Student: An exposed leucine sits in a loop of this target, a bacterial DUF4365 domain-containing protein. How does our 64-residue minibinder meet it?

Target sequence: MQLTRQIGEHLVAAELGRRGYLAAPFAGNVPMFDLLAADARGYSIPVQVKAINGGSWQFSADKFLEIVTENGTQEVRGRITLLNPELVCIFVVLKGLGRDEFYIFQLRDLQDHCELVYKPRGPGSKNPTSFHCAVSPKEFERFRDNWDLLERAFEAMQSTGSPLLWD

Starting binder: DFEKYLENEHKQMLEQRKKGLKALAKAQGMPPLTDKQMQKKVDNFNAYMEKQKKKAREEEEKKQ

Predicted starting complex, target first:
Amino acid sequence: MQLTRQIGEHLVAAELGRRGYLAAPFAGNVPMFDLLAADARGYSIPVQVKAINGGSWQFSADKFLEIVTENGTQEVRGRITLLNPELVCIFVVLKGLGRDEFYIFQLRDLQDHCELVYKPRGPGSKNPTSFHCAVSPKEFERFRDNWDLLERAFEAMQSTGSPLLWD
Amino acid sequence: DFEKYLENEHKQMLEQRKKGLKALAKAQGMPPLTDKQMQKKVDNFNAYMEKQKKKAREEEEKKQ
């Protein structure tokens, strides 16, 4: 749902603001991440956002796993080697009225989950070409309010260059 | 192949990061980044991505 995604991105940007970070969501659909967050020193990191009203966050397993498909049968051959496994993800459960929940983790954590739970499609599958996978807030409870991850992500970016957004 | 994956990911991340830097400047009411300022951010990001690609290649080789 387009409104759910839009609301989630704005909620993350607002929460980052309360915590002293600068962030603005992009206009429209973007492929790699959903916003760029900056700290007071001017270092910036990409952040991916997903939001749900209930249930689980959805994603495609072929982003994380090497899956070979033939005649409606899938085989997982291993995990994809990610270029940016440290990409910060902030997933949101929309509960409204200040009760929204935030789960902060790295892309590799989502990949680890995907590798653990994904069931390759076998003979007779209703959707033999589907790569659908999901993660629930309960499964990721350990990442709830894991805001300290942001400080570590900015430290990683610090090693690569200029400390100021505008210099 | 794996090298194509790395290069496509790097290019997409760079393009999107440039848009993000422009959006952040606008959100602060700041002047647009000059070409020199943007090029410096691009160079720093590309250096970071080259480090990340080296790490990814090493990890890919361990699968053998």

Tutor: Both binder helices gather around that leucine, target L83. The first also runs past target M32 and F33 to the strands bearing L22 and L36. All structures and outcomes here are computed predictions, not measurements.

Student: With the starting binder as the reference, what does A to V at position 56 do?

Tutor: It ranks about the same, so alanine stays. Binder A56 only grazes target T81 and L82, while valine rests against T81 and L83. Losses elsewhere, including a hydrogen bond to target E86, may offset that packing.

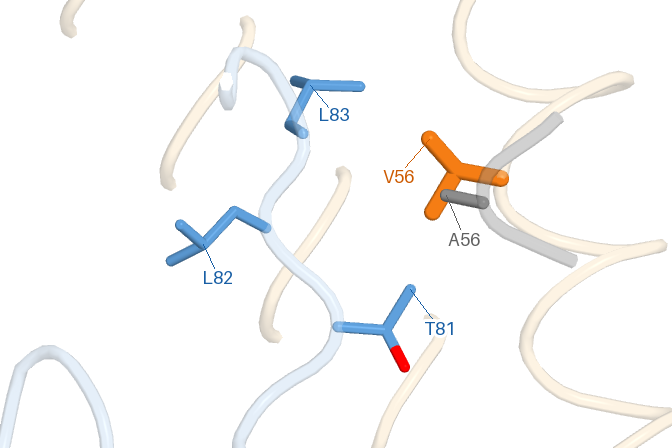
A to V at position 56, with the old side chain gray, the new one orange, and target T81, L82 and L83 blue. Here and below, any dashes link polar atoms that lie close in one sampled model; the text counts only contacts that most of the models share.

Student: And Y to N at position 5, with E to D at position 59?

Tutor: That design ranks far worse. Binder Y5 hydrogen-bonds to the backbone of target L83, and binder E59 lies against target T81. Both swaps shorten the side chain, but the variant cannot be placed reliably, so the cause is unclear.

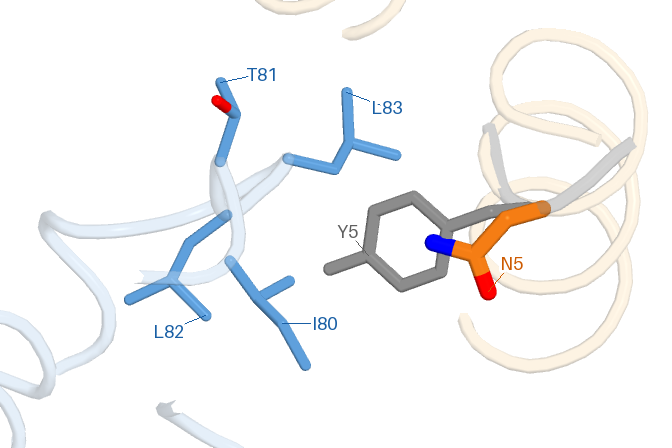
Y to N at position 5, overlaid on the earlier pose near target T81 and L83.

Student: What about A to V at position 27 and N to Q at position 44?

Tutor: Predicted binding is essentially unchanged. Valine reaches target L22, where alanine has no lasting contact, and glutamine, like asparagine, merely skims the region around target S162. Neither swap is kept.

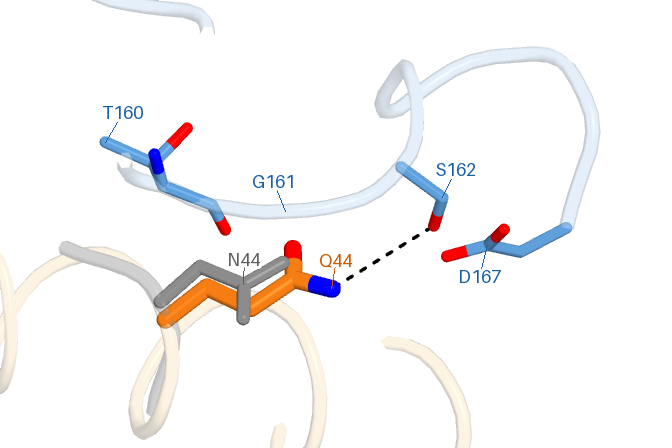
N to Q at position 44, with target T160, G161, S162 and D167.

Student: Q to E at position 16?

Tutor: This ranks better and becomes the reference. Like glutamine, glutamate lies against target V30, M32 and F33 and hydrogen-bonds to the backbone of M32 and F33. A carboxylate may accept those bonds more readily. Binder E9 and Q12 also gain contact with target M32 and P31, respectively.

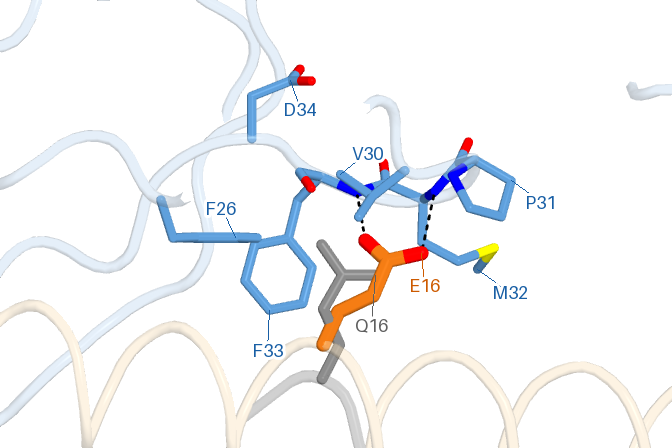
Q to E at position 16, beside target V30, P31, M32 and F33.

Student: How about K to R at position 40 and K to H at position 41?

Tutor: Predicted binding is much weaker. Binder K41 forms a salt bridge with target D167 and bonds to the backbone of target L165. The variant docks differently, with histidine making only glancing contacts and arginine meeting target R41 and Y43. Either swap could be responsible.

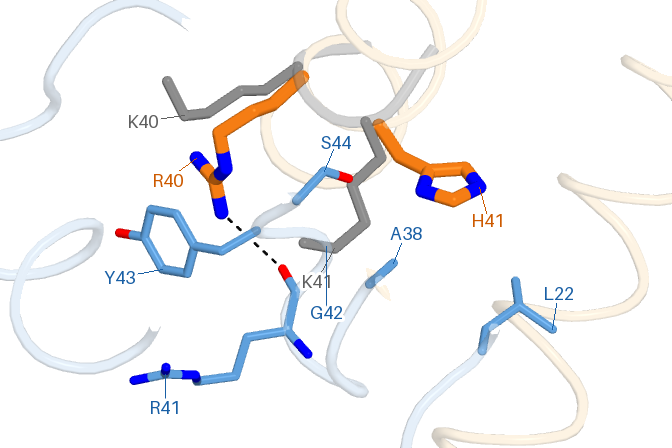
K to R at position 40 and K to H at position 41 near target R41 and Y43, with the old binder overlaid on the new pose.

Student: F to Y at position 2, together with L to S at position 24?

Tutor: The pair ranks far worse. Tyrosine keeps the packing against target T81 and adds a bond to its backbone. Serine, however, gives up leucine's contacts with target L22, A23, L36 and L165. Uncovering that hydrophobic patch seems the likelier cost, though it is not isolated.

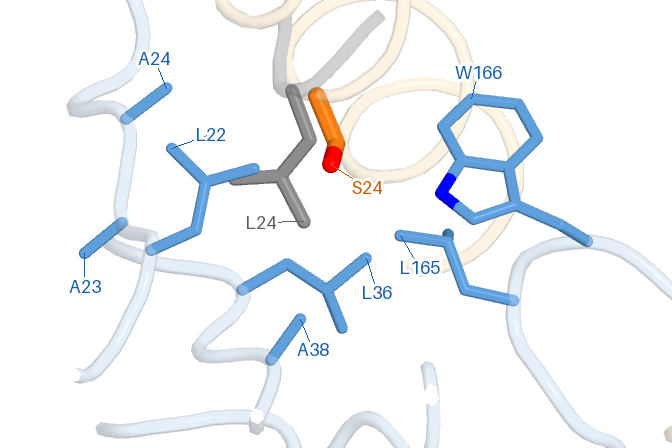
L to S at position 24, among target L22, A23, L36 and L165.

Student: What happens with K to W at position 19?

Tutor: It ranks far worse. Both side chains touch target F26, but with tryptophan present, binder M13 loses target F33 and P46. The bulky ring may disturb how the first helix sits.

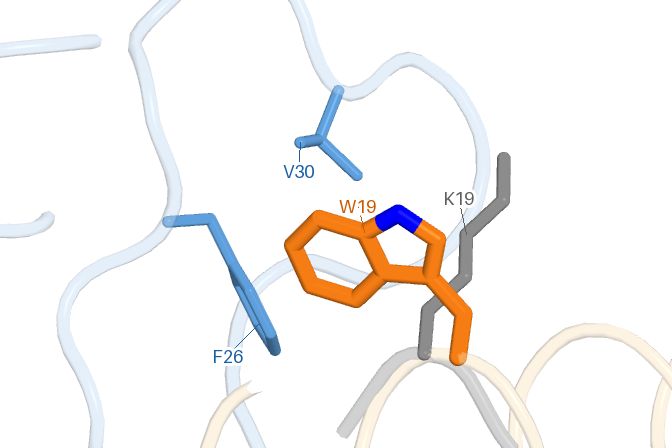
K to W at position 19, near target F26 and V30.

Student: And A to S at position 56 with K to W at position 63?

Tutor: Predicted binding is far weaker, and no dependable arrangement emerges. Binder A56 contributes little contact, whereas binder K63 hydrogen-bonds to target T81 and the R79 backbone. Tryptophan probably cannot reproduce the bonds of that flexible amine, but serine may also matter.

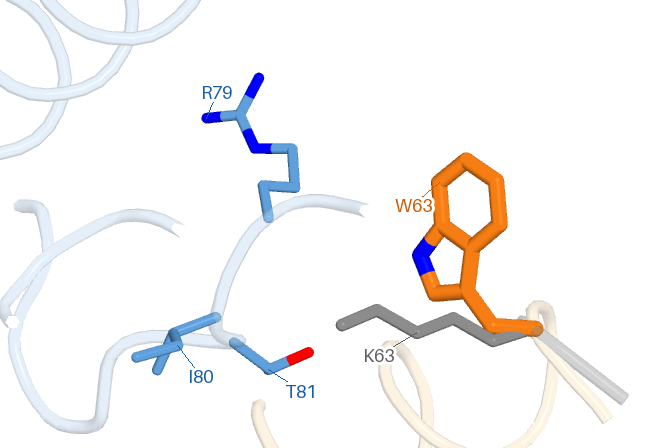
K to W at position 63, with target R79, I80 and T81.

Student: E to F at position 9, plus E to D at position 59?

Tutor: This ranks far worse. In the reference, binder E9 lies against target M32 and L83, while binder E59 just brushes target T81. The variant has no trustworthy placement to explain the drop. Both designs with binder D59 fare badly, but each carries another swap.

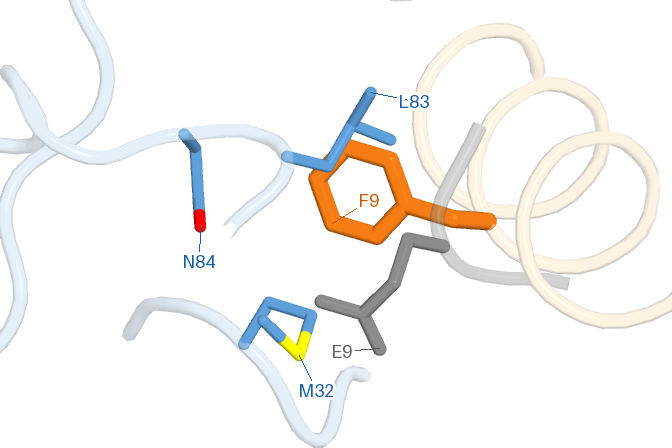
E to F at position 9, beside target M32, L83 and N84.

Student: What about R to Y at position 17 and K to H at position 41?

Tutor: Predicted binding is stronger, and both swaps join binder E16 in the reference. Arginine hydrogen-bonds to target S44; tyrosine bonds to its backbone and packs against target L36 and S44, plausibly suiting a partly hydrophobic strand surface. Histidine trades lysine's salt bridge and backbone bond for contact with target L164. Since histidine also appears in a much poorer design, tyrosine may drive the gain, but it is not isolated.

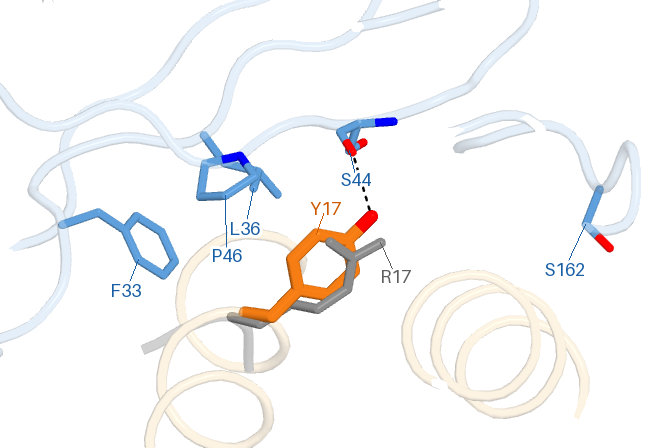
R to Y at position 17, with target F33, L36, S44 and P46.

Student: Q to V at position 28 and M to I at position 49?

Tutor: That design ranks far worse. Binder Q28 rests on target L22, and binder M49 on target L83 and N84. The replacements lose those contacts and the binder shifts. Shorter, branched side chains may lack the reach, though their effects cannot be separated.

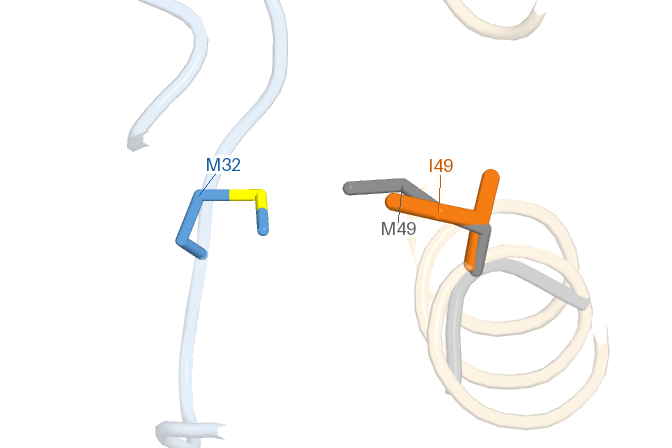
M to I at position 49, with target M32 and the old binder overlaid on the new pose.

Student: How do K to V at position 51 and A to E at position 56 fare?

Tutor: Predicted binding is much weaker. The original residues sit at the edge of contact, binder K51 near target S159 and binder A56 near target T81 and L82. Valine now meets target W166 and glutamate target P31, reflecting a different docking whose cause the contacts do not reveal.

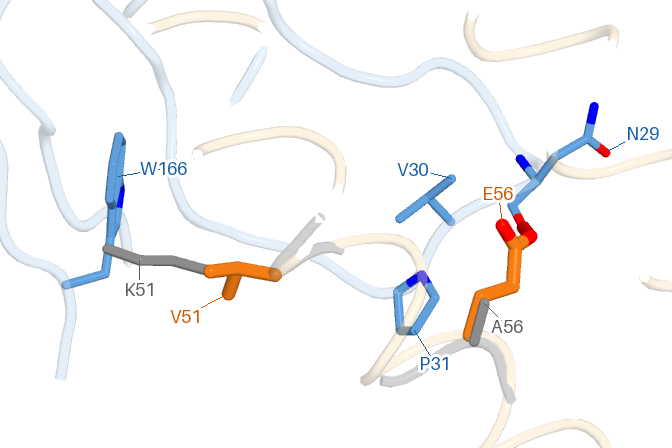
K to V at position 51 and A to E at position 56 near target W166 and P31, with the old binder overlaid on the new pose.

Student: L to P at position 6?

Tutor: It ranks far worse. Leucine packs against target L83, while proline makes no stable contact, and binder F2 and Y5 let go of target T81. Proline lacks the backbone hydrogen a helix uses, so it probably distorts this stretch too.

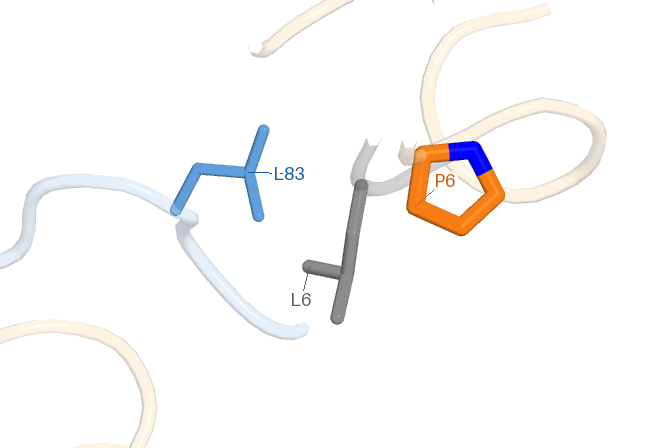
L to P at position 6, beside target L83.

Student: And Q to E at position 12 with Q to F at position 52?

Tutor: Far weaker binding is predicted, in a different orientation. Position 12 loses target M32. Binder Q52 touches target L83 and hydrogen-bonds to target N84; phenylalanine cannot make that bond and ends up against target V30. Either loss could matter.

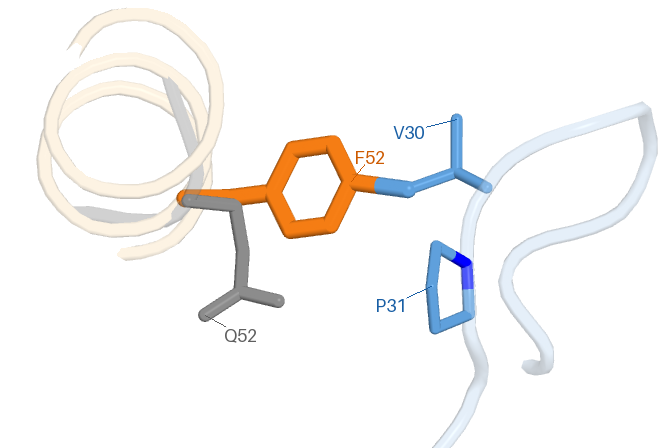
Q to F at position 52 near target V30 and P31, with the old binder overlaid on the new pose.

Student: What about E to H at position 16 and L to K at position 24?

Tutor: This ranks worse. Histidine still lies against target M32 and F33 but lacks glutamate's bonds to their backbone. Lysine touches target A38 in place of L22, A23 and A24. Both the missing bonds and a charge near the hydrophobic patch are plausible costs.

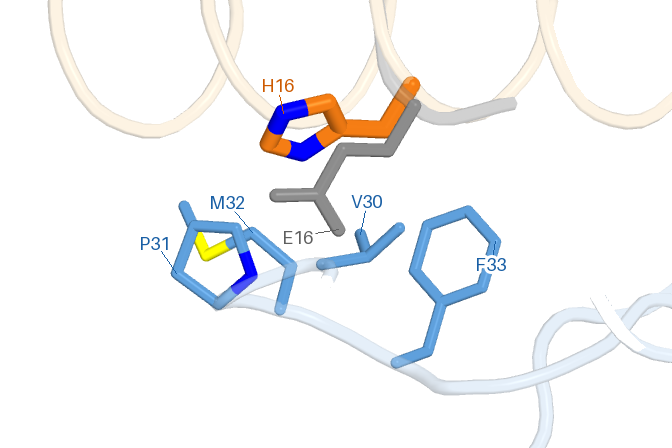
E to H at position 16, with target V30, P31, M32 and F33.

Student: Y to S at position 5?

Tutor: The ranking hardly moves, and the reference stands. Tyrosine's bond to the backbone of target T81 disappears, and serine forms no lasting replacement, so that bond appears dispensable.

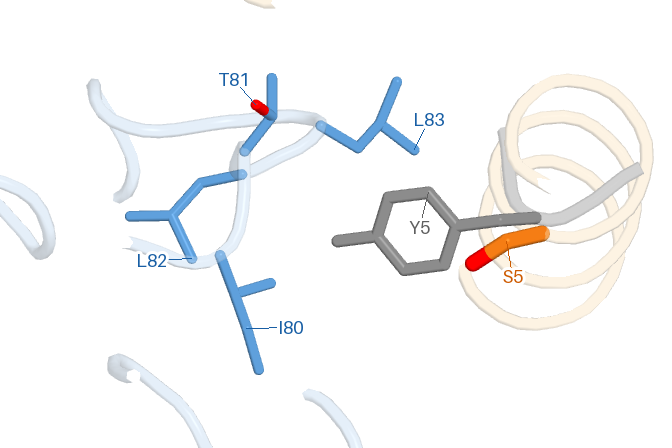
Y to S at position 5, near target I80, T81, L82 and L83.

Student: Q to E at position 12, this time with K to M at position 40?

Tutor: The design ranks far worse. The binder docks differently, position 12 again loses target M32, and methionine settles on target G42 and Y43, whereas lysine only skims target D167. Binder E12 is a recurring suspect, but so is changing position 40.

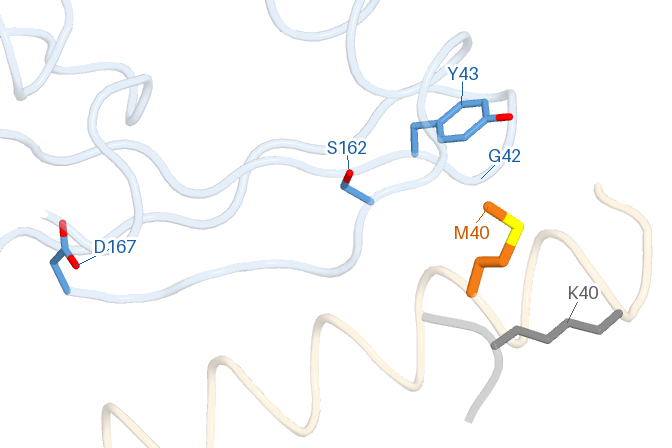
K to M at position 40 near target G42 and Y43, with the old binder overlaid on the new pose.

Student: What does H to Q at position 41 do?

Tutor: Predicted binding stays about level, so histidine remains. Glutamine keeps the contact with target L164 and adds a bond to the backbone of target G42, with no evident benefit.

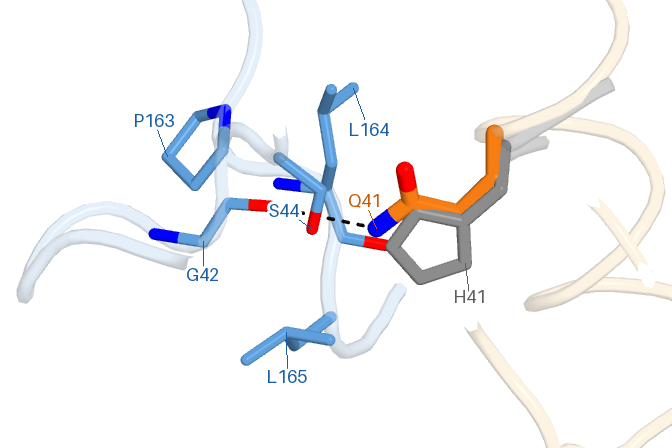
H to Q at position 41, with target G42 and L164.

Student: And L to F at position 24?

Tutor: It ranks far worse. The ring keeps target L22 and A24 and exchanges A23 for A38 and L165. Meanwhile, binder M13 and Y17 lose packing against target P46 and S44, respectively, and binder N44 loses a bond to target T160. The extra bulk may lever those residues away.

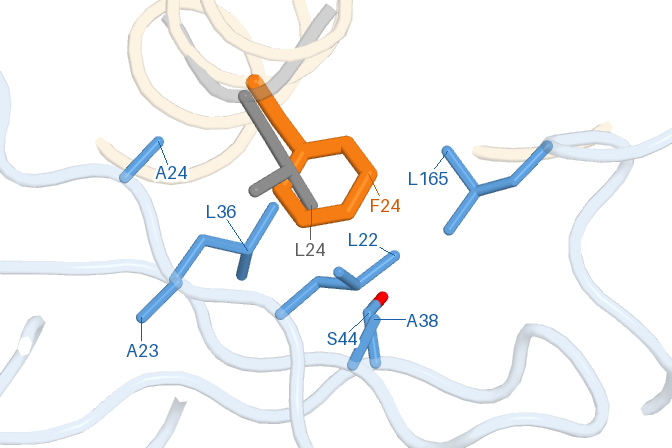
L to F at position 24, among target L22, A24, A38 and L165.

Student: Which design is best overall?

Tutor: The one carrying Q to E at position 16, R to Y at position 17 and K to H at position 41. It ranks far better than the start, and its interface is confidently predicted.

Final binder: DFEKYLENEHKQMLEEYKKGLKALAKAQGMPPLTDKQMQKHVDNFNAYMEKQKKKAREEEEKKQ

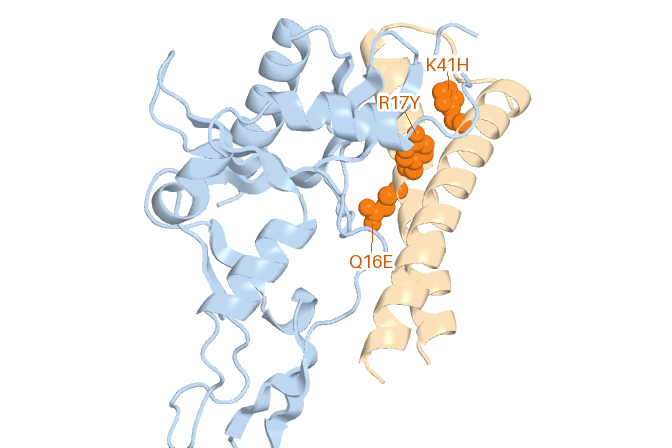
The final complex, with the target pale blue, the binder pale orange and the changed side chains as orange spheres.

Student: So what does this target want from a binder?

Tutor: The predictions favor a first helix that combines snug packing with bonds to the target's backbone. That means glutamate at position 16 for target M32 and F33, and probably tyrosine at 17 for target L36 and S44. They favor leucine at 6 against target L83 and leucine at 24 on the patch around target L22, with binder M13 left seated on target F33 and P46.

On the second helix, histidine or glutamine serves at position 41, beside target L164. The best design also keeps binder M49 and Q52 at target L83 and N84, binder N44 and Y48 around target M157, and binder K63 at target R79 and T81, although no swap isolates their contributions.

The predictions disfavor proline at position 6, bulky rings at 19 and 24, and probably polar side chains at 24. An added contact is not enough by itself: several designs gain one yet rank no better, and those that move the binder out of its pose rank far worse.